# A minibinder against a pyridoxamine 5'-phosphate oxidase domain protein

The starting design was a 72-residue, three-helix minibinder modelled against a pyridoxamine 5'-phosphate oxidase N-terminal domain-containing protein from Pseudomonadota.

Starting binder: SKLTKEQKKLILEFRKIYFSGDEKKLEKFLEKNKKKILKLLAEHGIPIGDDEEMFDYFIEYMFYLYQKYIMN

Target: MVSTNTVFDAFIQTHRWAVLTHLKRGGAPASSMVAYAVEGNSIVVSTPGKTFKRRAMERDPRVNLCVINNREPFNFVSIEGTVTIETERLEDSTRRVFENIEAVGYAVPENLGQWLKASDRVILRIAPKHFHGVIRSV

Predicted starting complex, target first:
Amino acid sequence: MVSTNTVFDAFIQTHRWAVLTHLKRGGAPASSMVAYAVEGNSIVVSTPGKTFKRRAMERDPRVNLCVINNREPFNFVSIEGTVTIETERLEDSTRRVFENIEAVGYAVPENLGQWLKASDRVILRIAPKHFHGVIRSV
Amino acid sequence: SKLTKEQKKLILEFRKIYFSGDEKKLEKFLEKNKKKILKLLAEHGIPIGDDEEMFDYFIEYMFYLYQKYIMN
Repeated sequence: MVSTNTVFDAFIQTHRWAVLTHLKRGGAPASSMVAYAVEGNSIVVSTPGKTFKRRAMERDPRVNLCVINNREPFNFVSIEGTVTIETERLEDSTRRVFENIEAVGYAVPENLGQWLKASDRVILRIAPKHFHGVIRSV
Repeated sequence: SKLTKEQKKLILEFRKIYFSGDEKKLEKFLEKNKKKILKLLAEHGIPIGDDEEMFDYFIEYMFYLYQKYIMN
């Protein structure tokens, strides 16, 4: 369970795409589209390890993850939280992310451990703190 | 759907520099090859803007092209 709001939690648990916003040096926001998965009461995202955004998130770990339904009625849950960067034991978290996006054409690599090293992956673990959103029935 | 010989060489050189651990050398490589990388990505449906997030996208999608066309 990620959120005590059961409507928000159900939406987060059944979706896979989000806009991740981090803070650049000087405080300006920057956003990117990411795939995510729920793991326990946290949210995980895979990204390459030597990026400007990784360094920015080490400097200021405040993030927003806005989970979206990218079709009508464009429901969303905006998640304010903090990020921790994980560099070891990445296979389970990474598999969860790939399994969420497998239906749209992203297969889990046959040798996941090799892929993780060959692509220098890290896991961004987001600890949620505050939630808001709009969930409309169809 | 395919990489030219020059594009494959560029991706392999990117990986060599990336895994060297020298972050300054990586930034210099990405800046030096900015136009070639932008062209490569645009030809594969990944046109990106010229801003400070550009290098993170270079890194992400150079790994993606490696996995898709070279590793497999």

On binder helix 1, Tyr18 hydrogen-bonded to target Asp120 and the backbone of Gly49 and Lys50. Helix 2 presented two glutamates to target Arg55. Helix 3 lay along the target's Pro48–Lys53 segment and reached its Trp115.

All structures and binding effects described here were predicted by computer; none was measured in the laboratory. Each mutant was made from the current lead, the best design up to that point.

## Around target Phe52

The first mutant carried valine in place of Ile17, which had no lasting target contact, and phenylalanine in place of Glu23, which formed a salt bridge with target Arg55. Predicted affinity was higher, and it became the current lead. Val17 stayed out of contact, while Phe23 rested against target Lys50, Thr51, Phe52 and Arg55. Covering these with an aromatic ring plausibly helped, though neither substitution was tested alone.

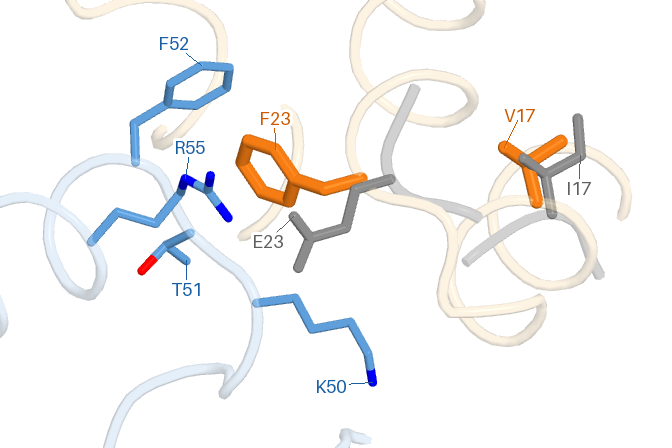
Phenylalanine in place of Glu23 and valine in place of Ile17, with old side chains gray, new ones orange, and target Lys50, Thr51, Phe52 and Arg55 blue. Throughout, dashed lines are the polar contacts of just the one model drawn; only those that persist from model to model count as bonds in the text.

Next came valine in place of Phe19, which touched target Asp120, and aspartate in place of Ile59, which touched Pro48 and Thr51. This mutant was inferior by the score. The binder shifted, Val19 and Asp59 bonded to the target backbone, and Tyr18 lost its hydrogen bonds to target Gly49 and Asp120. A charge may have been ill-suited to the packing role of position 59.

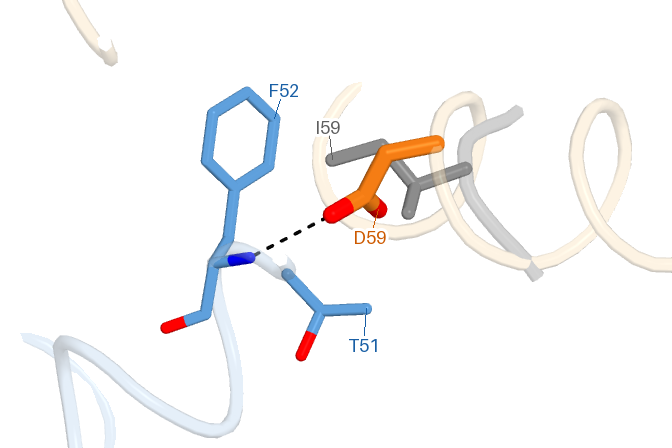
Aspartate in place of Ile59 beside target Thr51 and Phe52, with the old binder overlaid on the new pose.

Glutamate in place of Asp56 was paired with aspartate in place of Glu60. Asp56 had hydrogen-bonded to the backbone of target Phe52 and Lys53, while Glu60 touched Pro48 and paired with Arg121. Predicted affinity was lower. Glu56 kept only the Lys53 hydrogen bond, and Asp60 paired with Lys53 instead of Arg121. Both charges were preserved, so side-chain length probably mattered.

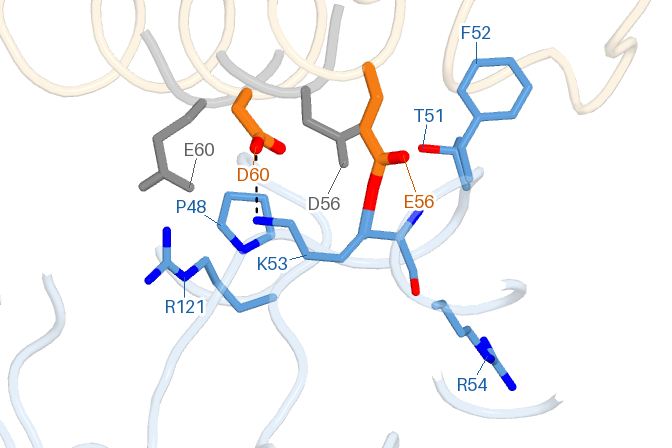
Glutamate in place of Asp56 and aspartate in place of Glu60, with target Pro48, Phe52, Lys53 and Arg121.

Another mutant put aspartate in place of Phe23, the ring beside target Phe52, and arginine in place of Glu53, which paired with target Lys24. By the score, it was inferior. Asp23 made only a salt bridge to target Lys50, and Arg53 moved to Ala30 and the Ser31 backbone. Losing the aromatic packing, the Lys24 pairing or both could explain this.

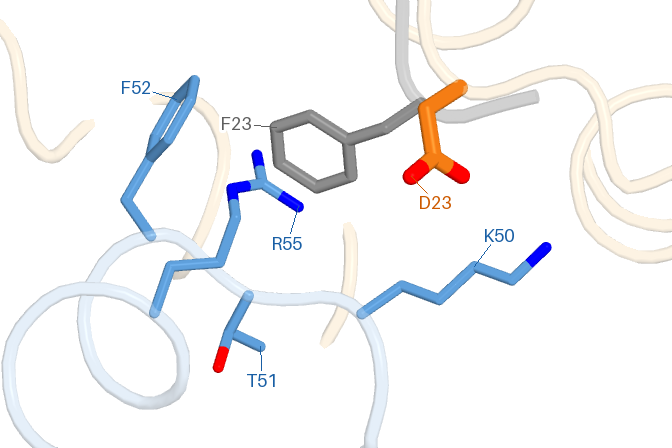
Aspartate in place of Phe23, with target Lys50, Thr51, Phe52 and Arg55.

## Backbone contacts and the Pro48 loop

Histidine in place of Arg15 and asparagine in place of Tyr57 changed residues that hydrogen-bonded to the target backbone, at Ala118 and Ser31 respectively. The pair gave lower predicted affinity. His15 only grazed Ala118, Asn57 had no stable contact, and binder Glu60 lost its salt bridge. The shorter side chains apparently lacked the reach.

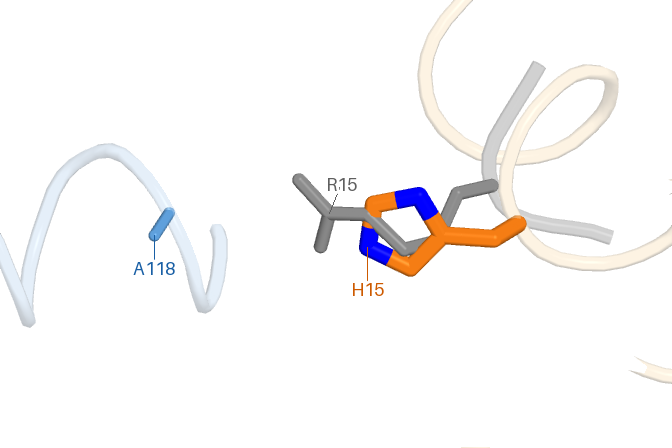
Histidine in place of Arg15, near target Ala118.

Tryptophan in place of Glu60 removed the acid that lay on target Pro48 and paired with Arg121. Predicted affinity came out lower. Trp60 still touched Pro48 but could not form the salt bridge. Together with the aspartate mutant, this suggested a preference for a long acidic side chain.

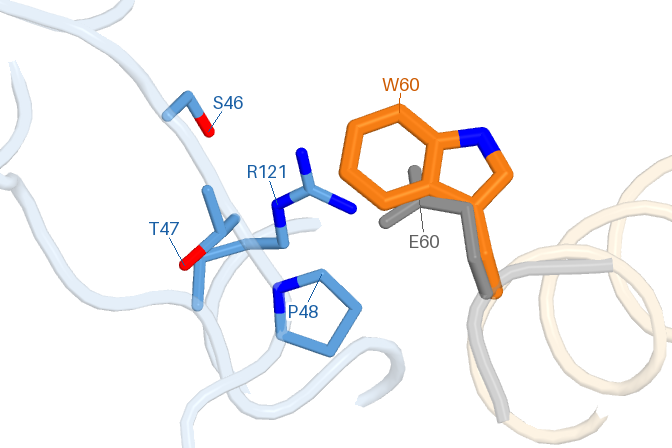
Tryptophan in place of Glu60, with target Ser46, Thr47, Pro48 and Arg121.

Methionine in place of Ile59 altered the binder's contact with target Pro48 and Thr51. The result was inferior by the score. Met59 lay against Lys50 and Thr51, while binder Phe23 lost Thr51 and Glu53 lost its salt bridge to Lys24. Compact, branched isoleucine may have fitted better than a flexible chain.

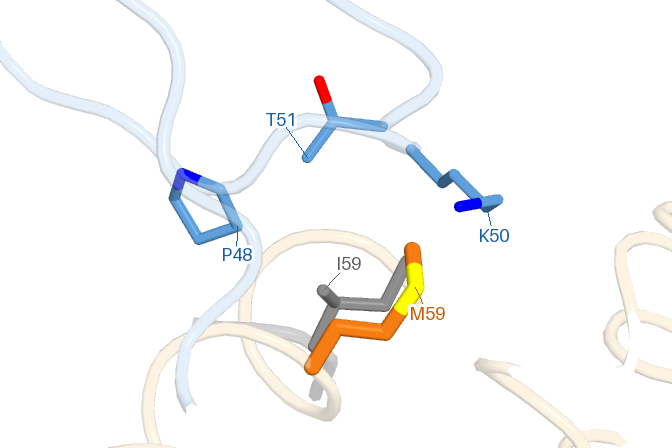
Methionine in place of Ile59, with target Pro48, Lys50 and Thr51.

Asparagine in place of Asp56, which bonded to the backbone of target Phe52 and Lys53, came with phenylalanine in place of Tyr57, which bonded to Ser31. Predicted affinity was essentially unchanged, and the current lead stayed. Asn56 kept both bonds, suggesting that geometry mattered more than charge there. Phe57 lost contact, possibly offset by binder Asp50 and Glu52 reaching target Lys24 and Phe52, respectively.

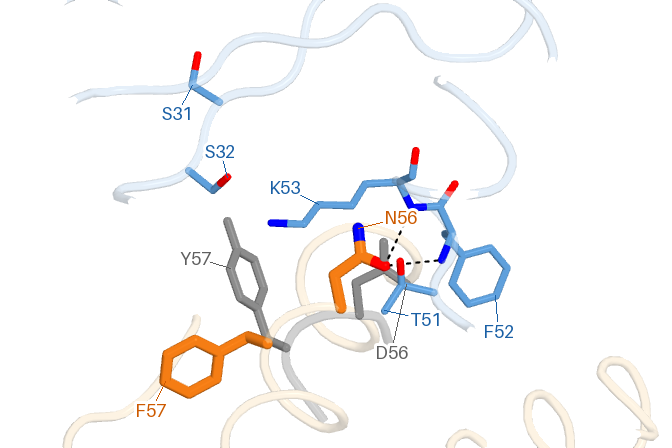
Asparagine in place of Asp56 and phenylalanine in place of Tyr57, with target Ser31, Phe52 and Lys53.

Tryptophan in place of Phe23 and tyrosine in place of Ile59 changed two residues that both touched target Thr51. Predicted affinity was far lower. The binder could not be placed reliably, so its new contacts were unknown. Two larger side chains may have crowded the same loop.

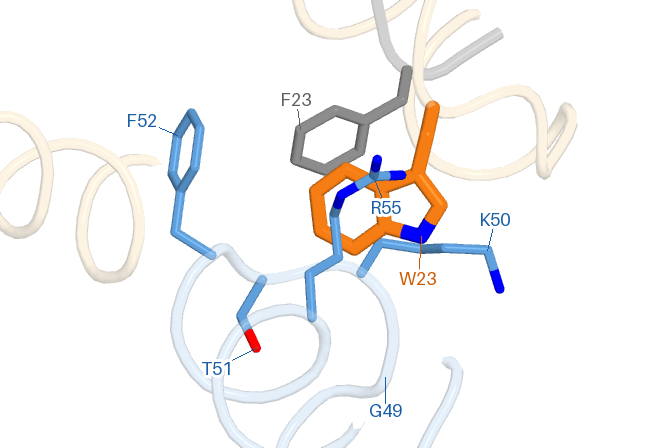
Tryptophan in place of Phe23, with target Gly49, Lys50, Thr51, Phe52 and Arg55.

## The periphery and the contacts around target Lys50

Glutamine in place of Glu52 neutralized a binder loop residue that only brushed target Lys24. The mutant was comparable by the score and was not kept. Gln52 made no persistent contact, so this charge seemed to contribute little.

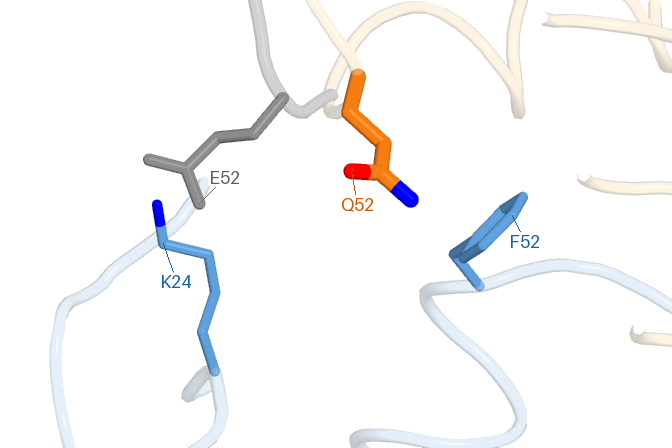
Glutamine in place of Glu52, with target Lys24 and Phe52.

Methionine in place of Ser1 changed the binder's N-terminus, which had no regular contact with the target. Predicted affinity was higher, making this the current lead. Met1 did not engage the target either. Binder Glu52 now touched target Phe52, but the contacts did not clearly explain the gain.

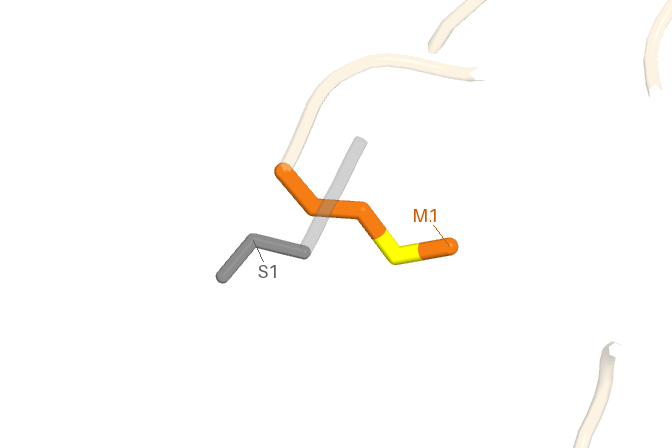
Methionine in place of Ser1, with no target residue close enough to show.

Phenylalanine in place of Tyr18 removed the hydroxyl from a residue that hydrogen-bonded to target Gly49, Lys50 and Asp120. This mutant was far inferior by the score, and no dependable binding arrangement emerged. Since nothing else was changed, the hydroxyl probably anchored the interface.

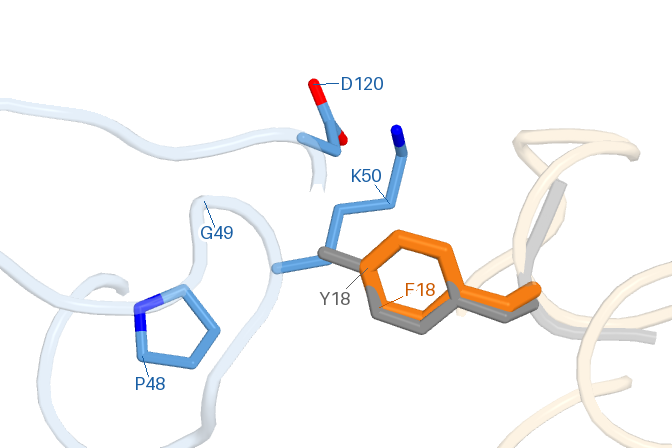
Phenylalanine in place of Tyr18, with target Pro48, Gly49, Lys50 and Asp120.

Glutamate in place of Pro47 affected a binder loop position with no sustained target contact. Lower predicted affinity followed. Glu47 also stayed off the target, while binder Glu52 switched from target Phe52 to a salt bridge with Lys24. Proline may have held the loop in a useful shape.

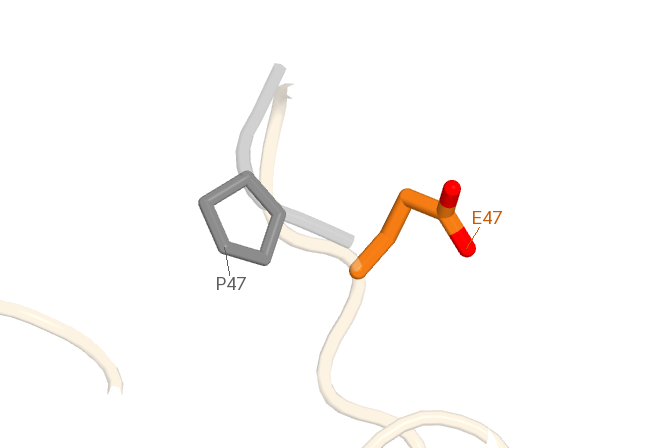
Glutamate in place of Pro47, with the old binder overlaid on the new pose and no target residue nearby.

Tryptophan in place of Phe23 was then combined with tyrosine in place of Glu27; both old residues touched target Phe52. Predicted affinity was much lower. Tyr27 kept that contact, but Trp23 lost it while retaining Lys50, Thr51 and Arg55. Both Trp23 mutants thus pointed to an oversized ring, although each carried a second substitution.

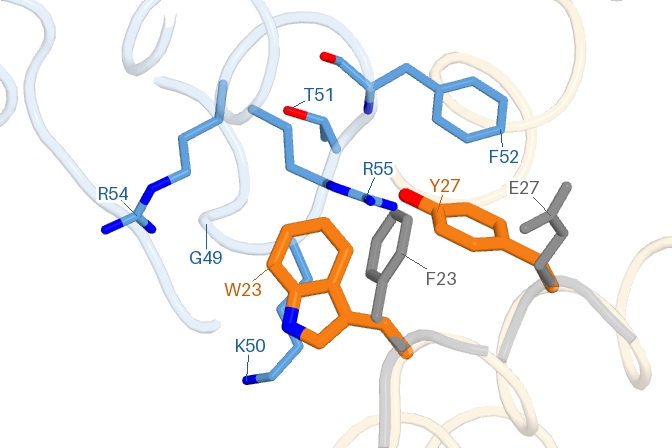
Tryptophan in place of Phe23 and tyrosine in place of Glu27, with target Lys50, Thr51, Phe52 and Arg55.

## Helix 3 near target Trp115

Leucine in place of Phe63, which touched target Pro48, Ala118 and Ser119, accompanied isoleucine in place of Gln67, which touched Trp115. The mutant was superior by the score and became the current lead. Leu63 kept only Pro48, while Ile67 covered Trp115, Ala118 and Ser119. The aliphatic pair may have shared this surface better, despite losses elsewhere, including binder Ile59's contact with Pro48. Neither substitution could be credited separately.

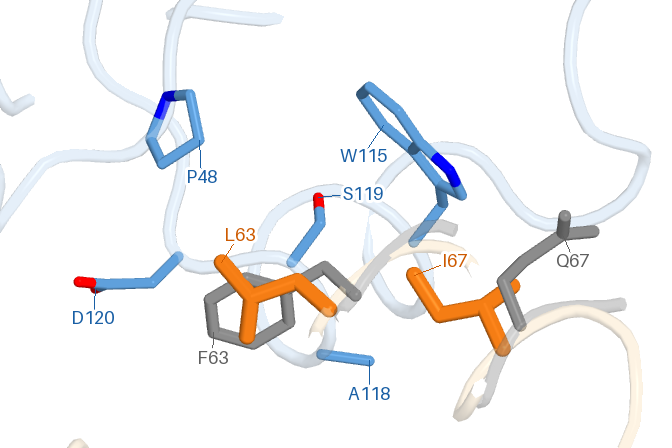
Leucine in place of Phe63 and isoleucine in place of Gln67, with target Pro48, Trp115, Ala118 and Ser119.

Glutamate in place of Pro47 was also tried with phenylalanine in place of Tyr69; neither old residue consistently met the target. Predicted affinity was lower. The new residues stayed out of contact too, leaving no direct explanation, though the result agreed with the earlier Pro47 mutant.

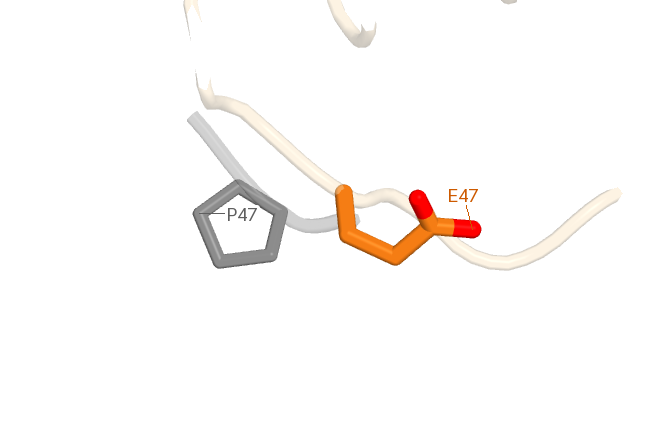
Glutamate in place of Pro47, with no target residue within drawing range.

## The whole interface

The best design carried Met1, Val17, Phe23, Leu63 and Ile67. Its predicted affinity was far higher than the starting design's, and its interface was modelled with confidence.

Final binder: MKLTKEQKKLILEFRKVYFSGDFKKLEKFLEKNKKKILKLLAEHGIPIGDDEEMFDYFIEYMLYLYIKYIMN

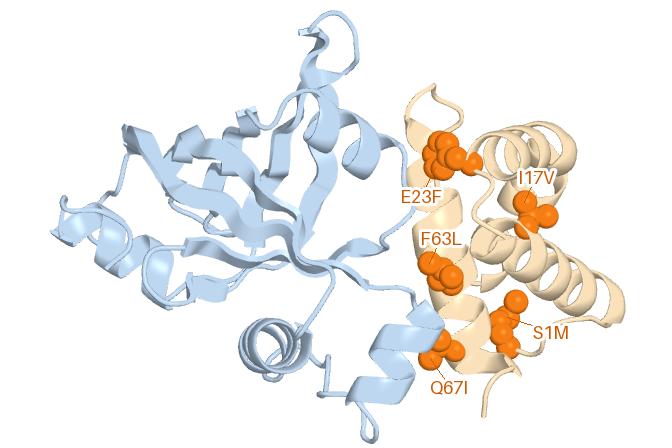
The final complex, with the target pale blue, the binder pale orange and side chains that differ from the start as orange spheres.

The predictions favored precise hydrogen bonding surrounded by moderately sized nonpolar side chains. The clearest requirement was tyrosine at binder position 18, linking target Asp120 to the Gly49–Lys50 backbone. Position 56 suited a short acceptor, aspartate or apparently asparagine, for the backbone of target Phe52 and Lys53. Arginine at 15 and glutamate at 60 appeared worth keeping, although the Glu60 salt bridge was not evident in the final model.

For packing, the predictions favored phenylalanine at 23 against target Phe52, isoleucine at 59 against Thr51, and leucine at 63 with isoleucine at 67 across Pro48 and the Trp115 helix. They disfavored removing the Tyr18 hydroxyl and putting glutamate in place of binder Pro47 or methionine in place of Ile59. Paired substitutions also argued, less directly, against acids or oversized rings at positions 23 and 59.